How does a small protein take hold of a surface where exposed greasy side chains lie among charged groups, amides and bare backbone? It has to cover the nonpolar parts without stranding the polar ones. That was the problem posed by this site on a bacterial nucleotidyltransferase family protein, and the starting design was a helical minibinder of 94 residues.

Target sequence: MKTLDPLLRQRLEALKSRYLSEGFVLVGVFGSVARGDDTPDSDIDLLYQVVEPFFQKHGGFDAFVRLEEIKHELTAALRREVDLAPCNNNNRILREEIERDLIHV

Starting binder: SRKKALILMIKLIKRIKNGDKDVDVDYLIIFLYFVDELKNDDEMLSKLSDEQLEIFKELVKEAKEVESIDEIYDMQQKNADEIIDILETLKENQ

In silico complex, binder last:
């Protein structure tokens, strides 16, 4: 059974709590980090969901900027490159990888 | 800022114009919220020419009719040059 490094899980759970109120939901980790075969150079693959409160709080103009800001803030906080995938993605290969590997946070 | 948002939107539409299918779905959806927000922003709309405003009104109609992610993408790709023109005008007036 594969599990996340406890320190990484703790950091991700704190980050999830940080953005929840504005409608950005960090769902989990997938890819090499979730499988346990990552290296120090590996990107962290994160699954996220943006929900209606996000758009109500930010509008169309600010939502563009805020989503980019959140992506950069996650990279800075985790000190590794972050690849974000939305839950509603259109990539079949990506969806299959997520279904296979996802560890919820 | 509004100017930064407009710059990002222009980059998005240019990618769509060029057939880039890797565009994040959330940004496609955010564009629809932007159109809905802009249609009620008289100050921003006043910066558009009469021709640009007519084009924007048609975009609003099309935005209400899309029913899938593919249709949202196709709408933005079909209208890319007009959208970029409108966004550039709005950007230069920020």
């Amino acid at each position: 059974m594969k599990t996340l490094d406890p320190l990484l899980r703790q950091r991700l759970e704190a980050l999830k709590s940080r953005y929840l109120s504005e409608g950005f939901v960090l769902v989990g980790v997938f890819g090499s980090v979730a499988r346990g075969d990552d290296t120090p150079d590996s990107d962290i693959d994160l699954l996220y969901q943006v929900v209606e409160p996000f758009f109500q709080k930010h509008g169309g103009f600010d939502a563009f900027v805020r989503l980019e800001e959140i992506k950069h803030e996650l990279t800075a906080a985790l000190r590794r490159e972050v690849d974000l995938a939305p839950c509603n993605n259109n990539n079949r290969i990506l969806r299959e990888e997520i279904e296979r590997d996802l560890i919820h946070v | 800022s509004r100017k930064k948002a407009l710059i990002l939107m222009i980059k998005l539409i240019k990618r769509i114009k060029n057939g880039d299918k890797d565009v994040d779905v959330d940004y496609l959806i955010i564009f629809l919220y932007f159109v809905d927000e802009l249609k009620n922003d008289d100050e921003m709309l006043s910066k558009l020419s009469d021709e640009q405003l007519e084009i924007f009104k048609e975009l609003v109609k099309e935005a209400k009719e899309v029913e899938s992610i593919d249709e949202i993408y196709d709408m933005q790709q079909k209208n890319a040059d007009e959208i970029i023109d409108i966004l550039e005008t709005l950007k230069e007036n920020q």

Every structure and verdict on binding here came from computation, and none was checked by experiment.

At the outset, the binder's first two helices lay against the target's helical residues F61, F64 and V65, with the second extending to Y48 and V50 on a target strand. Each variant made a single change to the template, meaning the best design up to that point.

## Variant 1: K4M

We began in the binder's first helix, where K4 rested against the target's V65, and swapped it for methionine. The variant ranked about level with the template, which stayed. The model could not place this binder reliably, so we learned little about what methionine did there.

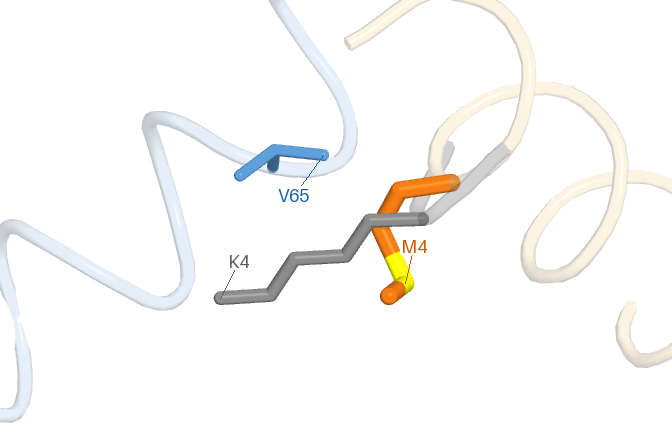
K4M beside the target's V65, with the old side chain gray, the new one orange and target residues blue, as in all the close-ups. Only one of the repeated predictions is pictured each time, with dashes for its possible hydrogen bonds; a bond that most other predictions lack is treated as absent in the text.

## Variant 2: F34S

In the second helix, F34 covered the target's G60 and F61 before giving way to serine. Computed binding hardly moved, and the template stood. Serine kept touching both residues and hydrogen-bonded to their backbone, while the binder's L38 replaced its M44 against F61. Perhaps the new bonds just repaid the loss of the ring.

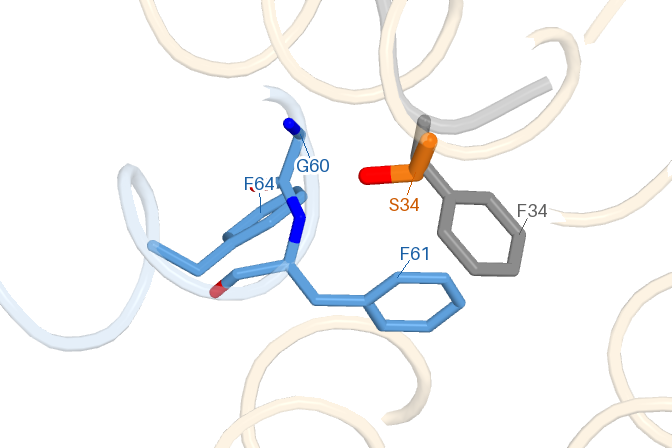
F34S with target residues G60, F61 and F64.

## Variant 3: V25T

The binder's V25, which leaned on N88 in a target loop, became threonine. The ranking was essentially unchanged, so valine stayed. The new hydroxyl allowed hydrogen bonds to N88, including its backbone, but the binder's D26 no longer nestled against the target's Y48. Exposed hydrogen bonds may earn little when water could supply them anyway.

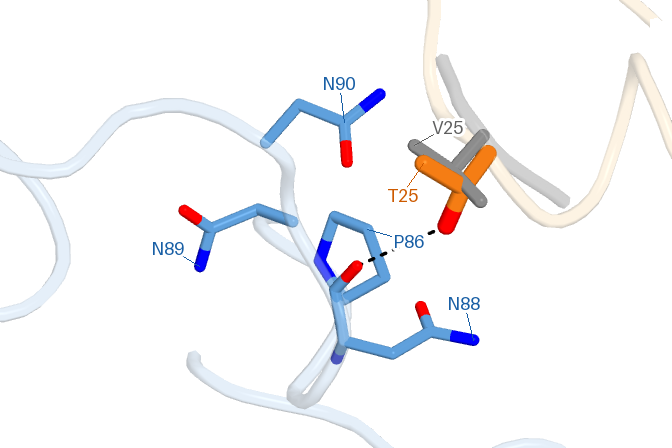
V25T near the target's P86, N88, N89 and N90.

## Variant 4: E37G

The binder's E37 touched the target's F61 and hydrogen-bonded to the backbone of G60 and F61. With glycine in its place, the design ranked worse and was dropped. No dependable pose emerged, but glycine cannot make those side-chain bonds and tends to loosen a helix, and either could have mattered.

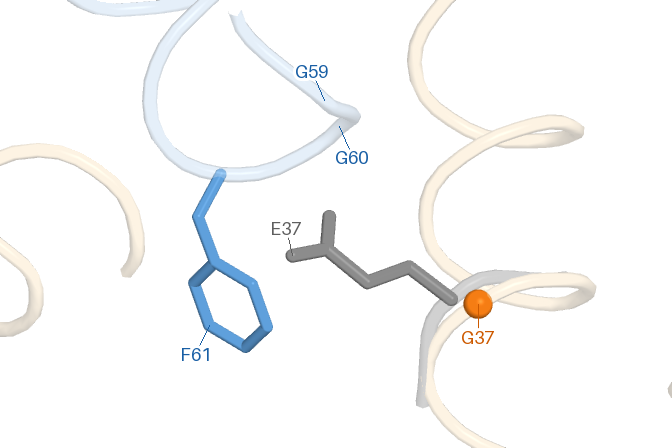
E37G, laid onto the earlier design's pose, by the target's G59, G60 and F61.

## Variant 5: D26M

Next, methionine replaced the binder's D26, which had lain against the target's Y48 and V50 and hydrogen-bonded to Y48. This variant was far more likely to bind, by the model, and became the template.

Methionine gave up the hydrogen bond but kept both neighbours and reached the target's L67 and P86 as well. Elsewhere, the binder's F31 met the target's F64, and its Y33 lost a hydrogen bond to E52. These surroundings were largely nonpolar, so a flexible, greasy chain probably suited them much better than a short, charged one.

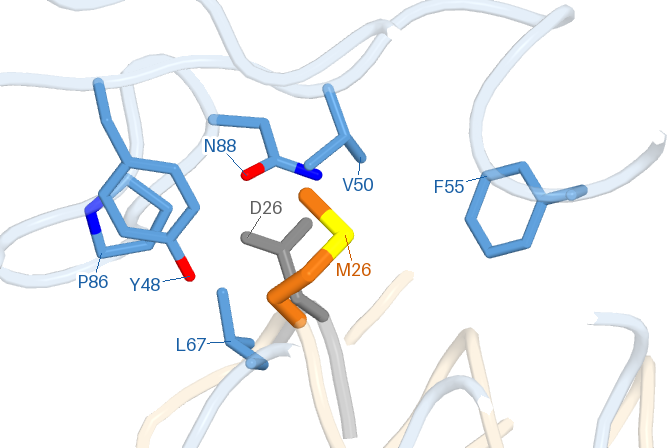
D26M among the target's Y48, V50, F55, L67, P86 and N88.

## Variant 6: I69F

Over in the fifth helix, I69 touched the target's N90, and we tried phenylalanine there. It ranked lower, and isoleucine was retained. The ring spread across N88, N89 and N90, while the binder's V25 lost hold of N88. A bulky ring may have crowded this polar loop, so broader contact did not mean a better fit.

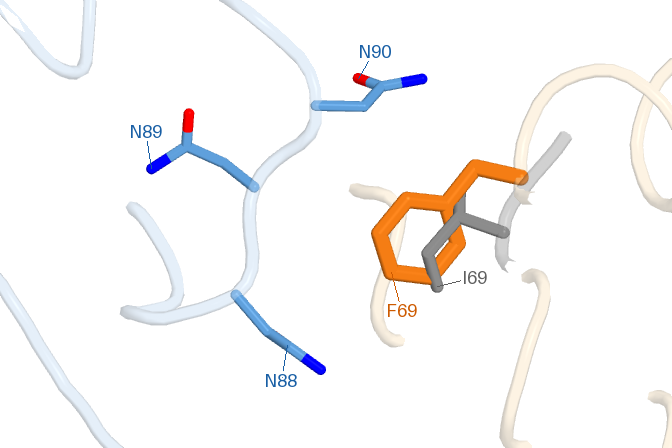
I69F against target residues N88, N89 and N90.

## Variant 7: L6V

The binder's L6, one of several residues around the target's F61, was shortened to valine. Computed binding went down sharply, and the change was discarded. Valine still touched F61, so the contacts did not explain the drop. Its shorter reach or poorer fit in a helix might have been responsible.

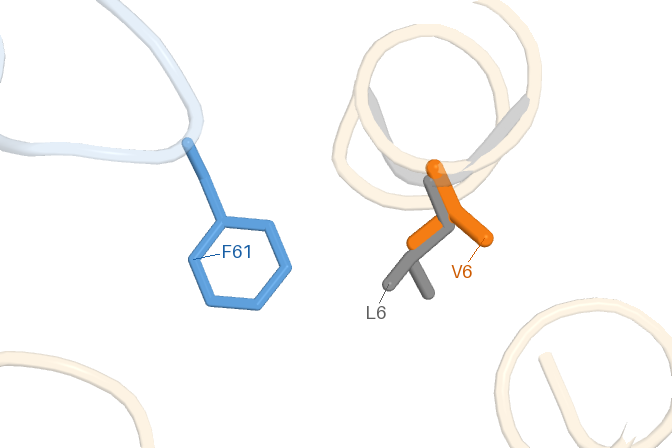
L6V next to the target's F61.

## Variant 8: L8T

Threonine then took the place of the binder's L8, which sat against the target's V65. The design ranked far worse, leaving the template as it was. Threonine lost V65 and only grazed F64, although the binder's M26 picked up the target's F55. A short, polar side chain presumably covered this greasy helix face poorly.

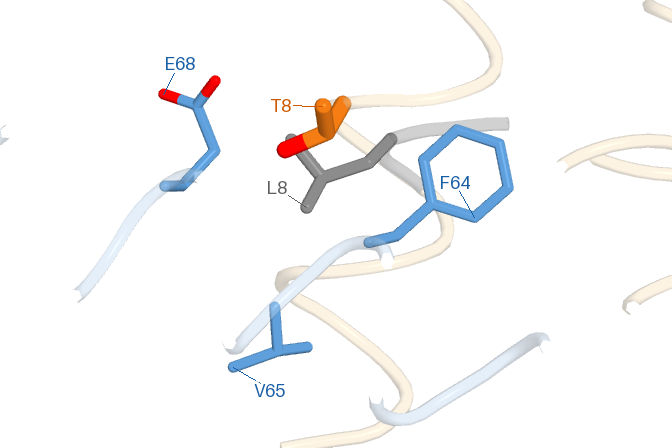
L8T facing the target's F64, V65 and E68.

## Variant 9: Y33D

The binder's Y33 lay on the target's F55 and was changed to aspartate. By the model, this variant was much less likely to bind, so tyrosine remained. The pose was too uncertain to read, though trading an aromatic partner for a charge beside F55 was a plausible cause.

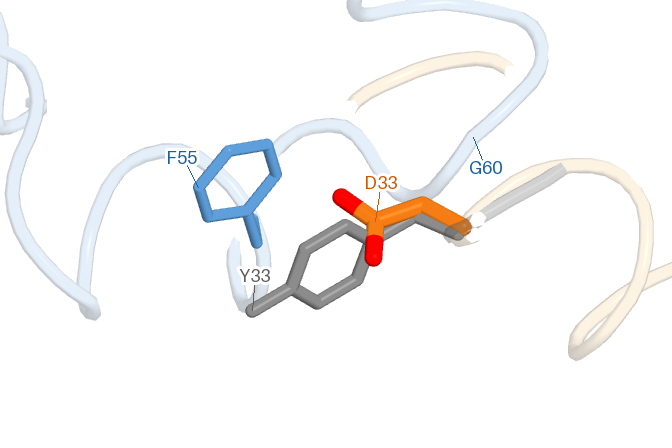
Y33D, superimposed on the earlier design's pose, near the target's F55 and G60.

## Variant 10: M26Q

We returned to the binder's M26, lodged among the target's Y48, V50, L67 and P86, and substituted glutamine. Computed binding went down, and methionine kept its place. Glutamine reached all the same residues, which suggested that length alone was not enough. Its amide probably paid a price for leaving water to enter a nonpolar pocket.

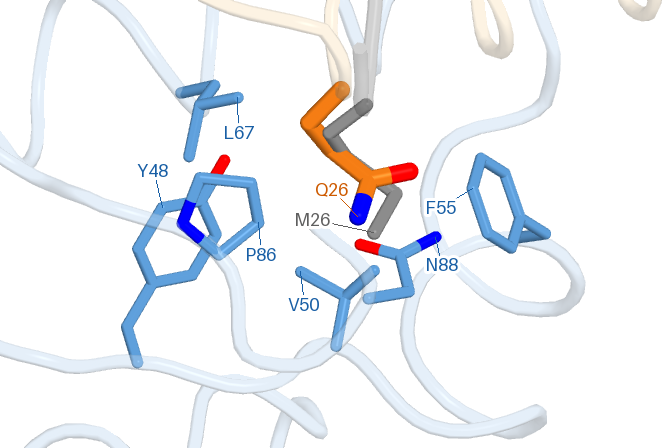
M26Q within the target's Y48, V50, F55, L67, P86 and N88.

## Variant 11: F34S

Serine was tried again for the binder's F34, which still covered the target's G60 and F61, now on the template carrying M26. This time it ranked higher and was carried forward.

As before, serine bonded to the backbone of both residues, and L38 took over from M44 at F61. In addition, the binder's L8 reached the target's F64 and its I30 reached G60. With M26 anchoring the helix, removing the ring may have let the binder settle closer. The value of this change evidently depended on its background.

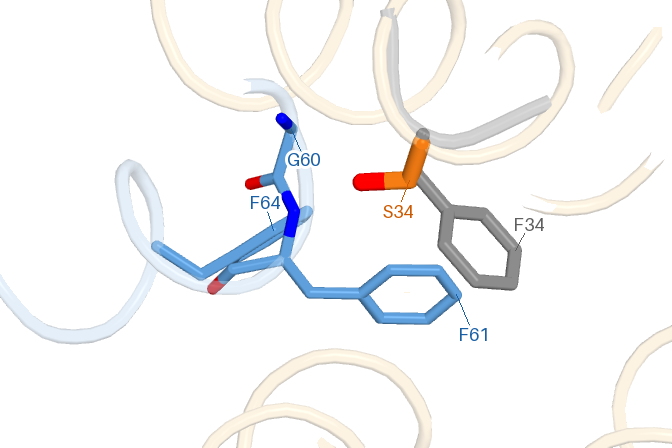
F34S alongside the target's G60, F61 and F64.

## Variant 12: L12F

In the first helix, L12 touched the target's F64 and was enlarged to phenylalanine. The variant ranked better and became the template, now holding M26, S34 and F12. Its partner was still F64, so the gain presumably came from the quality of that contact, with one aromatic ring covering another more fully.

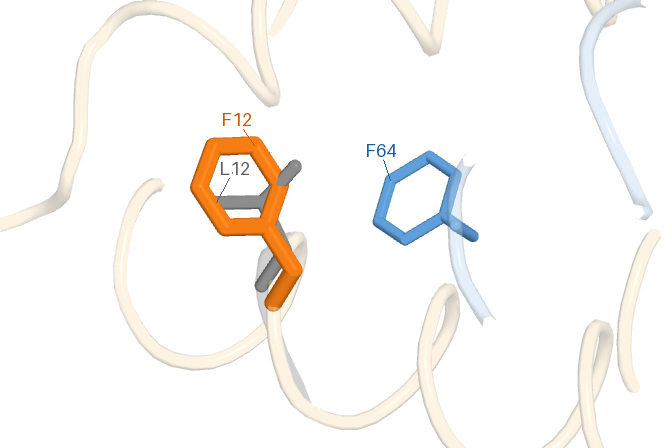
L12F beside the target's F64.

## Variant 13: L38V

The binder's L38, which had met the target's F61 when serine arrived at position 34, was trimmed to valine. This was less likely to bind, by the model, and was set aside. Valine still touched F61, but the binder's S34 lost its hydrogen bond to the G60 backbone. Leucine may have helped hold that serine in position.

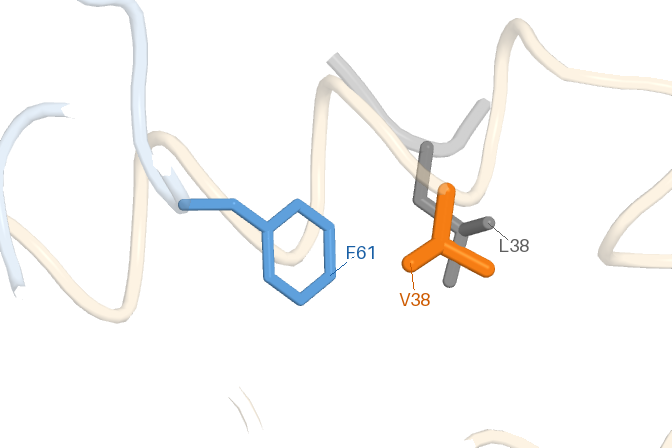
L38V at the target's F61.

## Variant 14: I30V

The binder's I30 fitted among the target's F55, G60, A63 and F64. Valine, shorter by one carbon, ranked lower there, so isoleucine stayed. Contact with G60 disappeared, and the binder's M26 slipped away from the target's L67. Even a small gap here seemed to loosen the neighbouring fit.

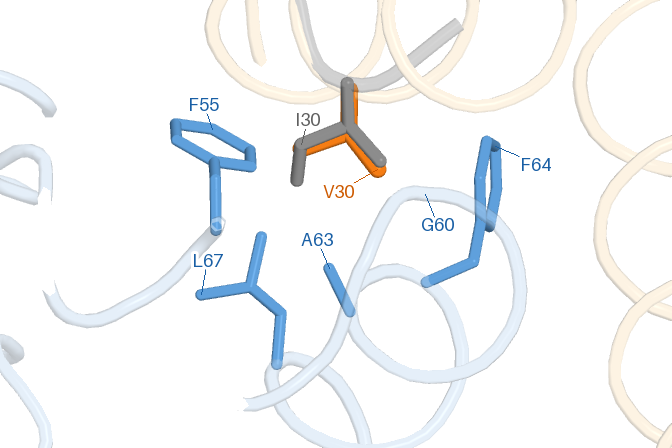
I30V surrounded by the target's F55, G60, A63, F64 and L67.

## Variant 15: I69L

Back at the binder's I69, still against the target's N90, we tried leucine. Computed binding held about steady, and so did the template. Leucine touched N90 just as isoleucine had. Taken with the phenylalanine result, this suggested that the spot tolerated a change of shape more readily than added bulk.

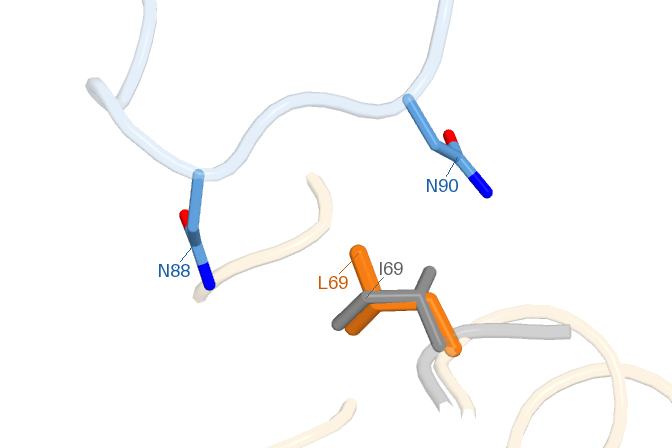
I69L near the target's N88 and N90.

## Variant 16: A5V

The binder's small A5, tucked against the target's F61, grew to valine. The design ranked far lower and was not kept. Valine touched V65 as well as F61, yet the helices probably met too closely here to accept a branched side chain. Valine also favors a helix less than alanine does.

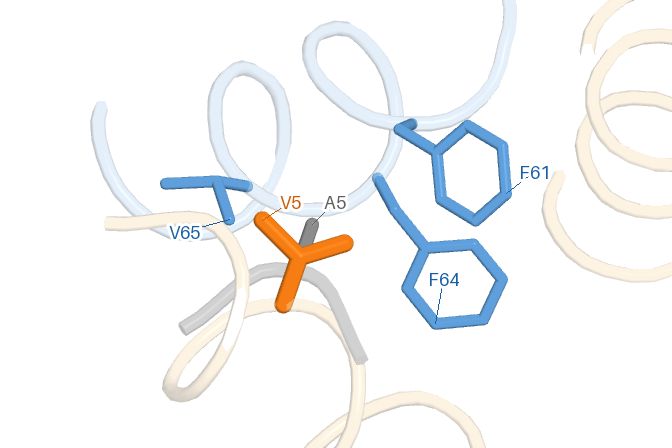
A5V opposite the target's F61, F64 and V65.

## Variant 17: M26L

Leucine was then offered in place of the binder's M26, which spanned the target's Y48, V50, L67 and P86. Computed binding fell steeply, and methionine stayed. Leucine missed P86, and the binder's V25 lost the target's N88. Since glutamine had the reach and leucine the greasiness, the pocket appeared to want both together.

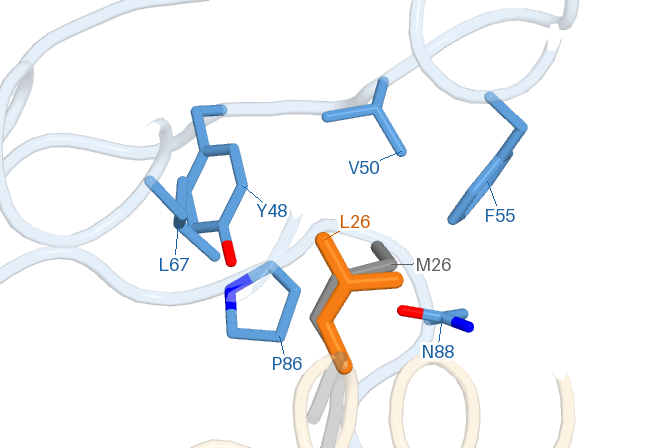
M26L amid the target's Y48, V50, F55, L67, P86 and N88.

## Variant 18: M9I

The binder's M9 bridged the target's F61 and F64, and was replaced with isoleucine. The two designs ranked much alike, so the template was kept. Isoleucine touched both rings too, suggesting that this position needed nonpolar bulk without being particular about its shape.

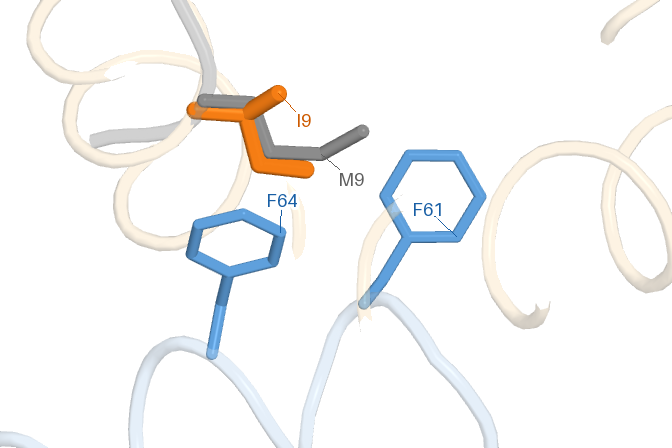
M9I with the target's F61 and F64.

## Variant 19: I29V

The binder's I29, which only brushed the target's F55 and N88, was shortened to valine. The ranking showed no real change, and isoleucine remained. Valine's contacts were similarly faint, so there was probably little to lose at this edge of the interface.

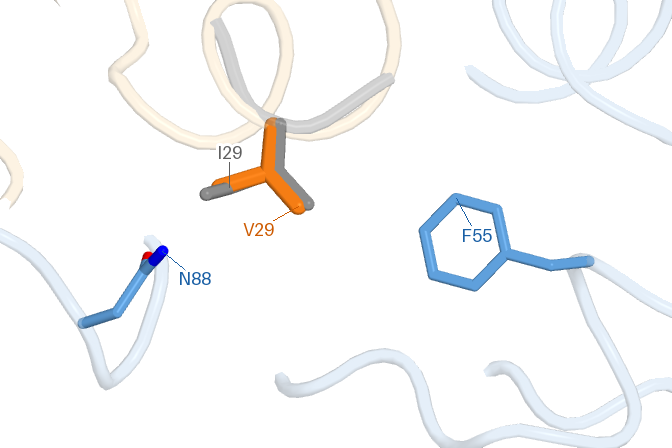
I29V near the target's F55 and N88.

## What this target wanted

The best design carried D26M, F34S and L12F. It ranked far above the starting binder, and the model was confident of its interface.

Final binder: SRKKALILMIKFIKRIKNGDKDVDVMYLIIFLYSVDELKNDDEMLSKLSDEQLEIFKELVKEAKEVESIDEIYDMQQKNADEIIDILETLKENQ

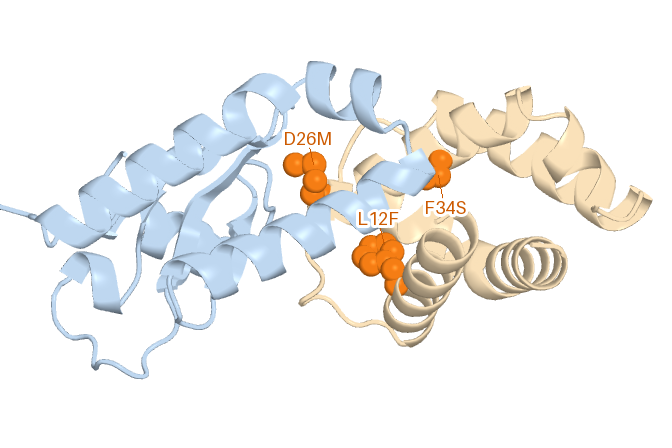
The final complex, with the target pale blue, the binder pale orange and side chains differing from the start as orange spheres.

The predictions favored a long, unbranched, nonpolar side chain at binder position 26, with methionine filling the pocket formed by the target's Y48, V50, L67 and P86. Along the target's greasy helical face, they favored the binder's F12 against F64, L8 against V65, L6 and L38 against F61, and a small alanine at position 5. The binder's I30 and aromatic Y33 covered the target's F55. Its Y27, never varied, lay across F64 and L67 and hydrogen-bonded to E68.

Polar side chains were favored where they met the exposed backbone of the target's G60 and F61, as E37 did and, once M26 was present, S34. Binder positions 9 and 29 tolerated conservative swaps.

The predictions argued against putting charges or polar groups on the nonpolar patches, shortening the side chains that filled them, and adding bulk at binder positions 5 or 69. They favored a close match of shape and chemistry over simply touching more of the target.